Redesigning a minibinder for a bacterial phosphoesterase

The target is a phosphoesterase from a Deltaproteobacteria bacterium.

Target sequence: MRIGVFSDTHDNLAMIEKGLRVFEKEAIDAVLHLGDFVAPFALRRILGGLKVPLYGVFGNNDGERILLKGIMGDRLRDGPFVVQFGDYRVLLLHELDEALKEVLSSSTLRAVFFGHTHQVFLEKRNGVLFFNPGECCGYLTGKGTIGICDLEKLEAFVIEL

Starting binder sequence: RKHYKLEEALDKFKGEYPDVSVRMIKGNKVSVRMKKSSLKALIPIHKALMKVDPNIEFEIEII

The predicted pose of the binder on its target:
Amino acid sequence: MRIGVFSDTHDNLAMIEKGLRVFEKEAIDAVLHLGDFVAPFALRRILGGLKVPLYGVFGNNDGERILLKGIMGDRLRDGPFVVQFGDYRVLLLHELDEALKEVLSSSTLRAVFFGHTHQVFLEKRNGVLFFNPGECCGYLTGKGTIGICDLEKLEAFVIEL
Amino acid sequence: RKHYKLEEALDKFKGEYPDVSVRMIKGNKVSVRMKKSSLKALIPIHKALMKVDPNIEFEIEII
Repeated sequence: MRIGVFSDTHDNLAMIEKGLRVFEKEAIDAVLHLGDFVAPFALRRILGGLKVPLYGVFGNNDGERILLKGIMGDRLRDGPFVVQFGDYRVLLLHELDEALKEVLSSSTLRAVFFGHTHQVFLEKRNGVLFFNPGECCGYLTGKGTIGICDLEKLEAFVIEL
Repeated sequence: RKHYKLEEALDKFKGEYPDVSVRMIKGNKVSVRMKKSSLKALIPIHKALMKVDPNIEFEIEII
């Protein structure tokens, strides 16, 4: 089970397109978006470029919540959002702090995916993977990134766009 | 035993977190059912359960 992971796309259609081409080449089974889509037109571009399911959570800059929810239905929610991939359960959150990470490391979850900080983060703790793919948009760091996660091997890495 | 002590620890939070349901499944595994707005309630609950059994493992369900 290979999962494409990106976050904080912030309407950057050029970086979205680059990310979608990478996901196409990486034989992705599903894609996660950890929030801050921002506009419905950007979400529609993402969906139009995917042949696999998209799951997501709202971010702090997602103002058009009704329209975004209307596009994705039950696959977009306020976090926390637990998604099942085969025998694996993963948790989607936009924002994760250290106290909550400590608690979630004592869970049966396979992985916890998050965004918000625009910084890449990757840690295994008690067999649980914690992964932030960084910002797809590149506006804050100067580096647009996306992630690939193998849930069976419990490995993840980022790709700079 | 551990089951009784775990239930006793949880009773202290019953009034504070009415939207969180915690139930022993087996051994050190505990099922937690909660609304999305109650996720942070896991922090004090986890601390309390860790005092009884440091090997507690949560199975989380968002309702």

All structures here are predicted, and every verdict on binding is computed from their interfaces rather than measured.

Problem: What does F58L, in the binder's third strand, do to the starting design?

Solution: It is predicted to bind better and becomes the current lead. Leucine keeps the backbone hydrogen bonds to target S106 and T108 and the packing on S107, but gives up the ring's contact with target V103. Binder H46 now packs on target S106, so the smaller side chain may let the neighbouring helix settle closer.

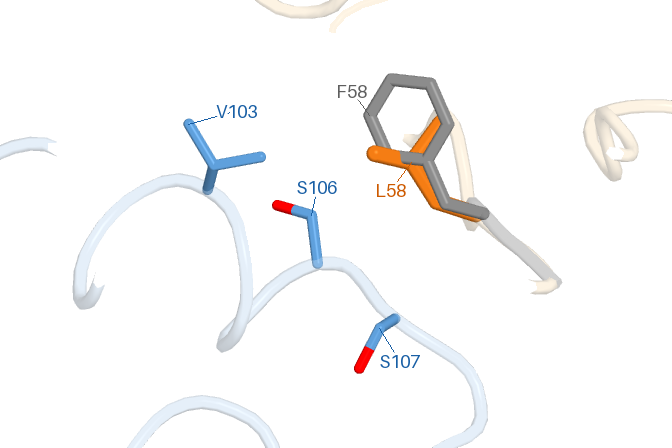
F58L beside target V103, S106 and S107, with the old side chain gray, the new one orange and the target's residues blue. Throughout, dashed lines are the polar contacts of just the one model drawn; the description keeps to bonds found in a majority of the models.

Problem: How does I63Q, at the binder's C-terminus, compare with the current lead?

Solution: Predicted binding is essentially unchanged, and I63 stays. Neither side chain makes steady contact with the target, which probably explains why polarity matters little here.

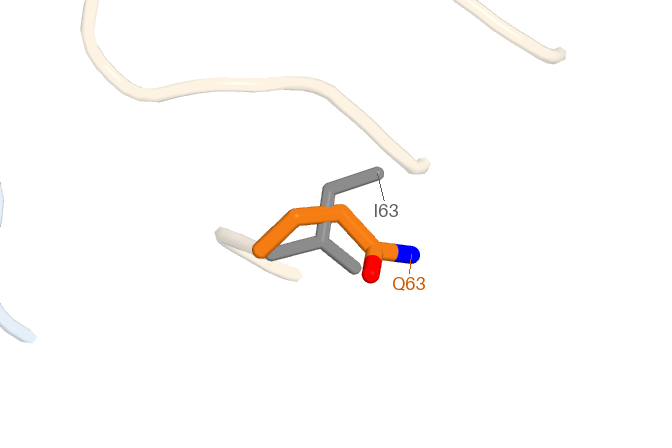
I63Q, with no target residue close enough to be drawn.

Problem: What comes of K29R in the binder's second strand?

Solution: The replacement is predicted to be tolerated, without gain, and is not kept. Arginine is long and positive like lysine, and it rests on target T108 just as lysine does.

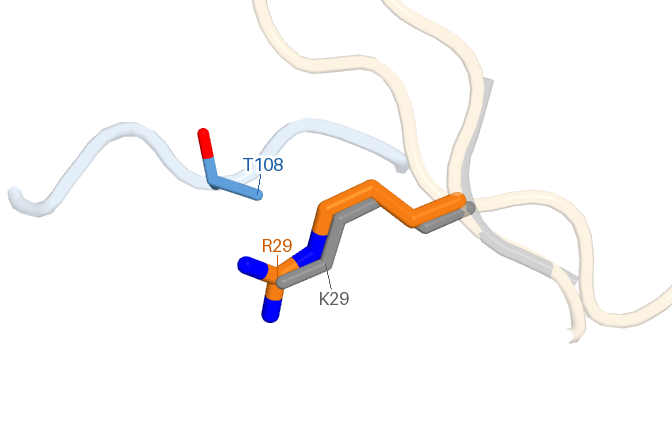
K29R next to target T108.

Problem: How does K36Y/E59D/I62Y, spanning a binder loop and the third strand, fare?

Solution: This mutant is predicted to bind far worse and is dropped. Y36 still touches target P80 but loses lysine's packing and salt bridge with D78, while binder K29 leaves target T108. Yet D59 gains a salt bridge with target R89, and Y62 extends from target P80 to V82 and L91. New contacts evidently do not guarantee a better prediction, and no single replacement can be blamed.

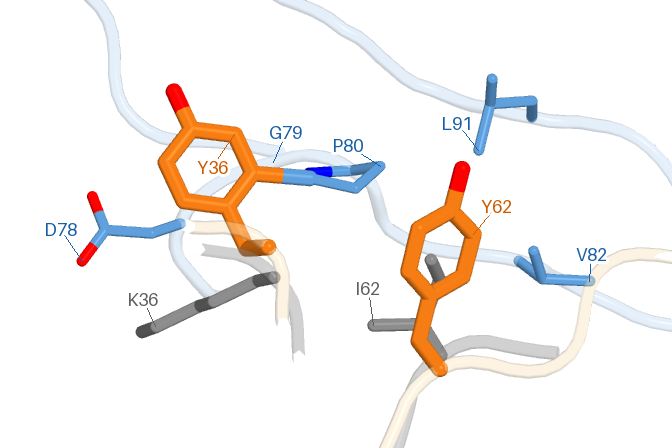
K36Y and I62Y with target D78, G79, P80, V82 and L91.

Problem: What happens with I43Q/L58Q/I62F, in the binder's second helix and third strand?

Solution: It is expected to reduce affinity sharply, and the current lead stands. No reliable placement on the target emerges. In the lead, I43 lies on target A99 and V103, L58 on S107, and I62 on P80. Two polar glutamines may spoil this hydrophobic packing, though the ring at 62 could also contribute.

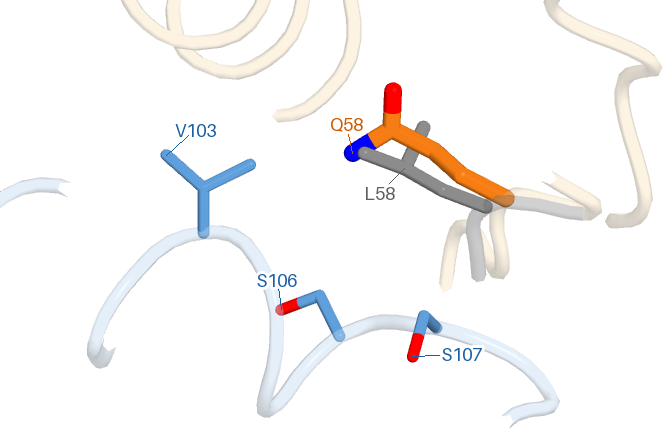
L58Q near target V103, S106 and S107.

Problem: What about L39V/K40A/L58P, in the same helix and strand?

Solution: Predicted binding is far worse, so the mutant is discarded. Its position on the target is uncertain, leaving only inference. Valine is shorter than the leucine that reaches target P80 and L100, and alanine cannot keep lysine's salt bridge with target D97. Proline has no backbone NH, which could upset the hydrogen bonding with target S106 and T108.

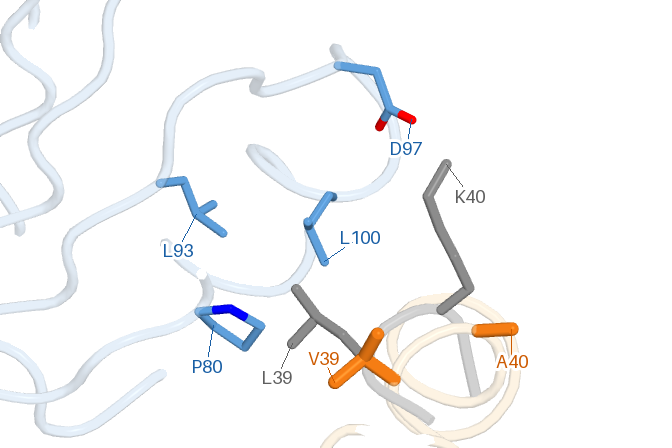
L39V and K40A laid onto the earlier design's pose, with target P80, L93, D97 and L100.

Problem: What does the binder loop replacement K36F do on its own?

Solution: It is expected to reduce affinity, and K36 stays. Phenylalanine still packs on target D78 and P80 but forms no salt bridge. With the earlier tyrosine in mind, a bulky ring seems a poor fit beside this acidic loop residue.

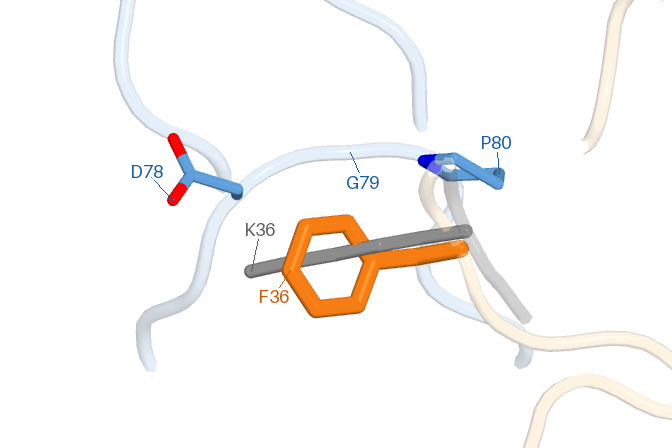
K36F beside target D78, G79 and P80.

Problem: How does L39Q, in the binder's second helix, affect the current lead?

Solution: The replacement is predicted to be damaging and is rejected. Glutamine keeps target P80 but loses L100. Nearby binder residues let go too: K36 of target P80, K40 of D97, and L42 of V103. A polar amide on this hydrophobic patch probably unsettles the whole helix.

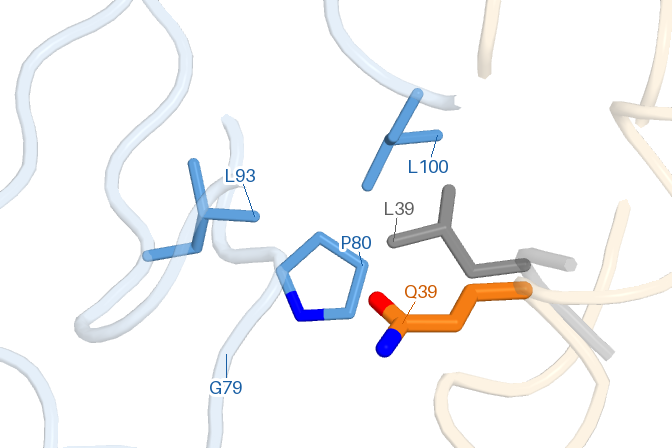
L39Q among target G79, P80, L93 and L100.

Problem: What follows from giving the binder K29T/H46S/E57S?

Solution: The mutant is predicted to bind worse and is set aside. In the second helix, S46 keeps target V103 but loses histidine's packing and hydrogen bond with S106. On the strands, T29 and S57 only graze target T108, and binder L42 also comes off V103. Shorter side chains plausibly leave the interface underfilled, although their separate effects are unknown.

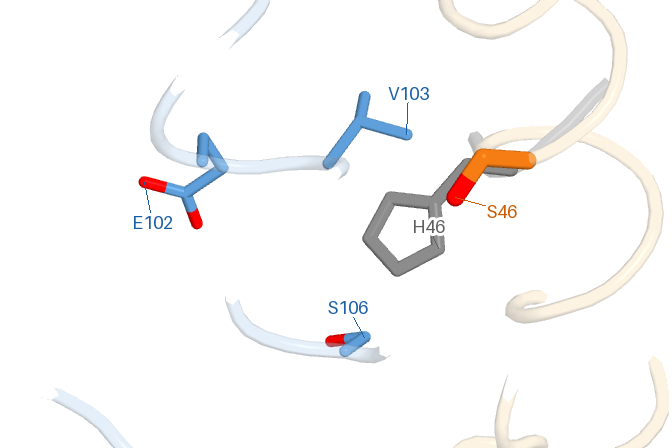
H46S with target E102, V103 and S106.

Problem: What results from L42I, an exchange of isomers in the binder's second helix?

Solution: Affinity is expected to fall, so L42 remains. Isoleucine keeps target V103 and even adds L100, so the contacts do not explain the result. Its branch next to the backbone may suit the helix less well.

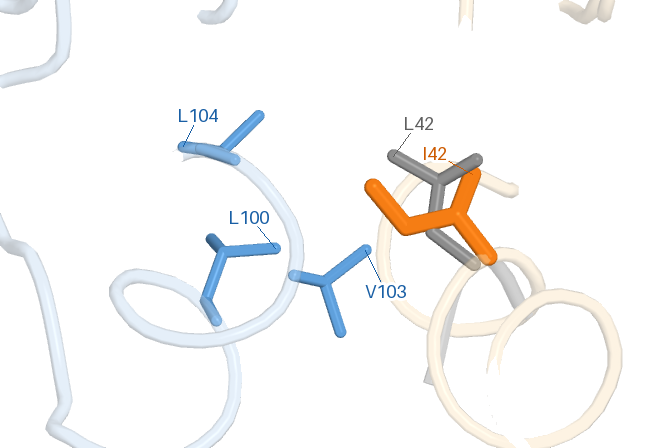
L42I facing target L100, V103 and L104.

Problem: How does the binder respond to L39F?

Solution: The replacement is predicted to be advantageous, and this mutant becomes the current lead. The ring keeps target P80 and L100 and reaches L93 in a target strand. Binder K40 and I43 now pack on L100 too, although L42 loses target V103. A larger nonpolar side chain seems to fill this patch better, which fits the poorer prediction for glutamine.

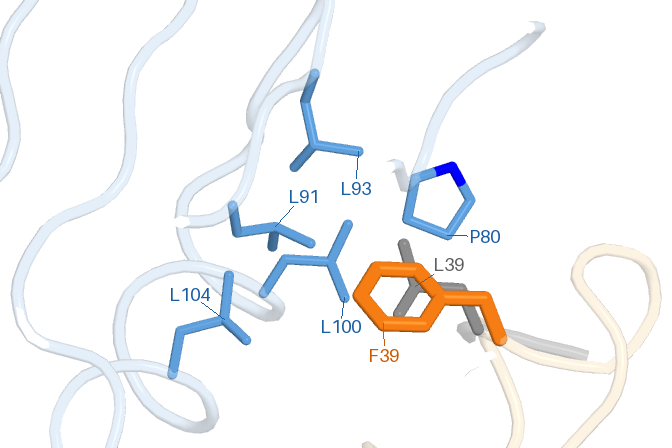
L39F amid target P80, L91, L93, L100 and L104.

Problem: What is the effect of giving the binder E16K/K40R/E57K?

Solution: It is expected to enhance affinity, and all three replacements pass into the current lead. K16, in a loop, has no steady target contact. R40 preserves the salt bridge with target D97 but stops packing on L100. K57 trades packing on target S107 and T108 for light contact with S105 through T108 and N126. Meanwhile binder L42 regains target V103, and H46 adds E102. Added positive charge may suit the acidic residues nearby, but no replacement can be credited alone.

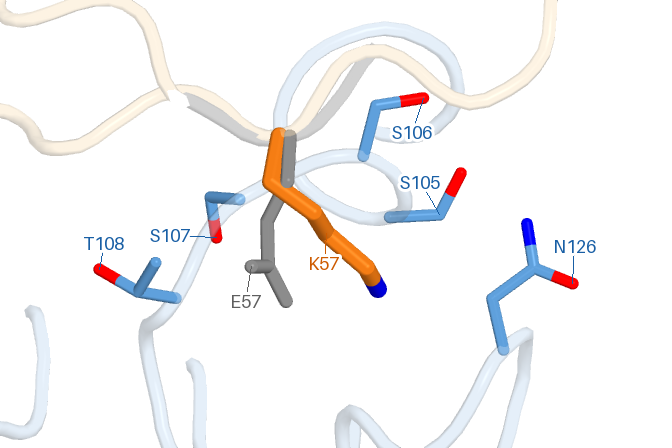
E57K near target S105, S106, S107, T108 and N126.

Problem: What does E59D, in the binder's third strand, do by itself?

Solution: Predicted binding stays about level, and E59 is retained. Glutamate only brushes target R89 and T108, whereas aspartate forms a salt bridge with the first and a hydrogen bond with the second. These bonds may merely repay the cost of shedding water.

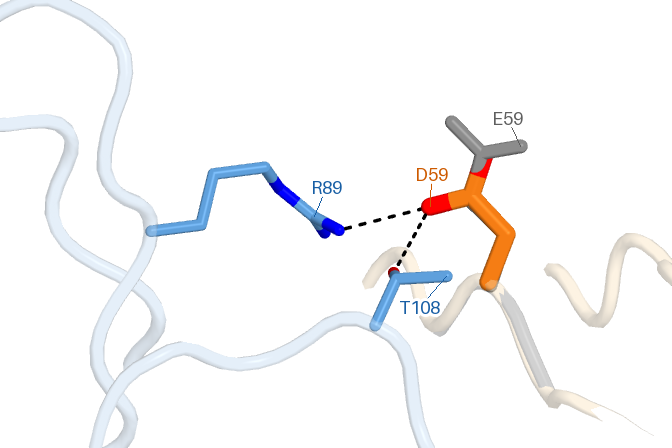
E59D with target R89 and T108.

Problem: How does the charge reversal E61K, further along that strand, turn out?

Solution: It is predicted to be tolerated but brings no advantage and is not adopted. Either side chain only skims target R89, probably too loosely for its charge to matter.

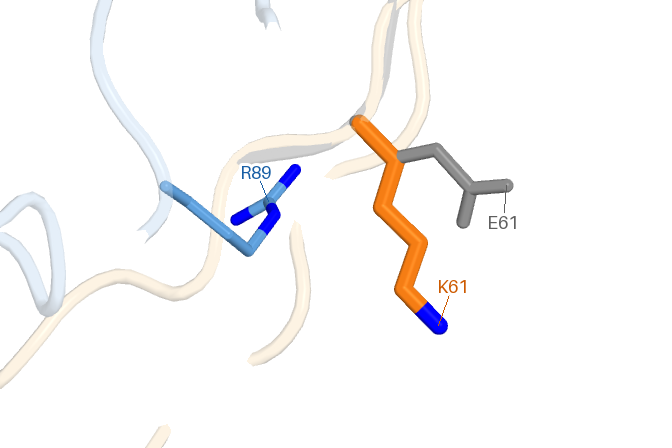
E61K near target R89.

Problem: What happens when the binder takes R1S/K36P/E59I?

Solution: This mutant is predicted to bind better and takes over as the current lead. S1 makes no steady target contact, and I59 only brushes target R89 and T108. P36 gives up the salt bridge with target D78 and sits lightly by G79 and P80, while binder F39 gains target L91 and L104. A compact, rigid proline just before the helix may help seat that ring, though its role is not isolated. The D78 salt bridge is dispensable in this combination.

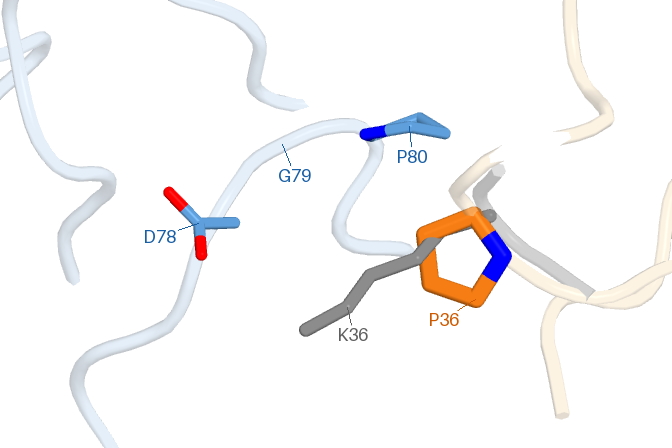
K36P beside target D78, G79 and P80.

Problem: How does K29I/S31G/I59D, across the binder's second and third strands, compare?

Solution: Affinity is expected to be about the same, and the lead is unchanged. I29 grazes target T108 as lysine now does, and position 31 has no steady contact before or after. D59 again bonds with target R89 and T108, and again no net benefit appears.

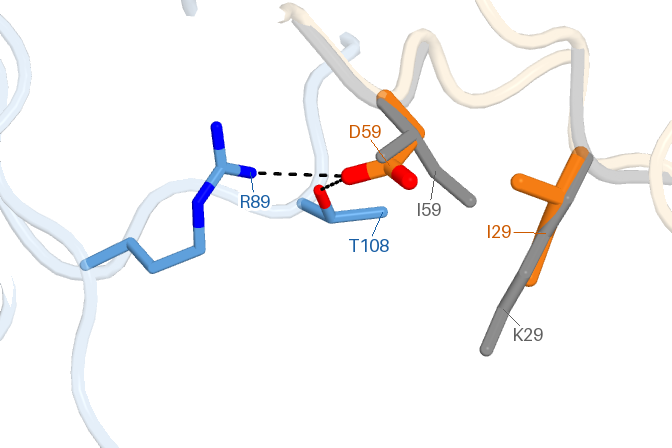
I59D and K29I with target R89 and T108.

Problem: What comes of P36K/F39L/V52S, which restores two of the binder's starting residues?

Solution: The mutant is predicted to bind worse and is not kept. K36 recovers its salt bridge with target D78, but L39 holds only target P80 and L100, losing L91 and L104. Position 52, in the second helix, makes no steady target contact either way. Losing the ring is a likely contributor, since L39F alone improved the prediction.

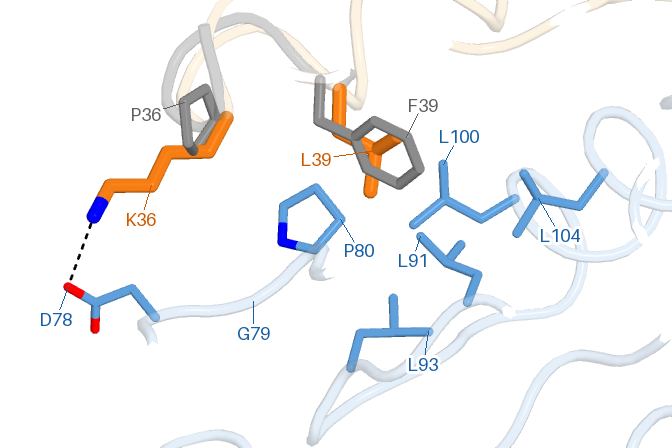
F39L and P36K with target D78, G79, P80, L91, L93, L100 and L104.

The best design overall carries R1S/E16K/K36P/L39F/K40R/E57K/F58L/E59I. Its interface is modelled with confidence, and it is predicted to bind far better than the starting design.

Final binder sequence: SKHYKLEEALDKFKGKYPDVSVRMIKGNKVSVRMKPSSFRALIPIHKALMKVDPNIKLIIEII

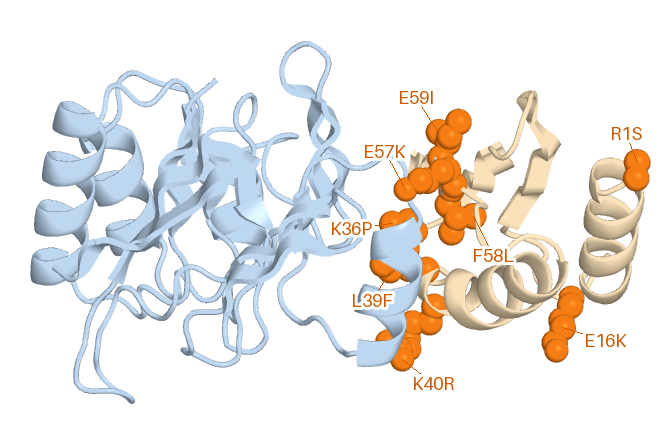
The whole final complex, with the target pale blue, the binder pale orange and the side chains that differ from the start as orange spheres.

For this target, the predictions favor a binder helix with a hydrophobic face. Position 39 does best with a large nonpolar side chain, phenylalanine, against target P80, L91, L100 and L104. Beside it, binder L42 covers target V103, and I43 covers A99, L100 and V103. Polar residues flank this face: a positive side chain at 40 pairs with target D97, and binder H46 packs on target E102, V103 and S106 while hydrogen bonding to S106.

The favored designs also bring a strand alongside the target. Leucine is preferred to phenylalanine at 58, where the backbone bonds to target S106 and T108. The backbone of binder I60 bonds to target R89, and binder I62 rests on target P80. Positions 29, 59, 61 and 63 look permissive, and a salt bridge from 59 to target R89 adds no predicted benefit.

The predictions argue against glutamine at 39, isoleucine at 42 and an aromatic ring at 36, where proline features in the best design. With less certainty, because the replacements came in groups, they also discourage glutamine at 43 or 58, proline at 58, and shortening the side chains at 39, 40 or 46.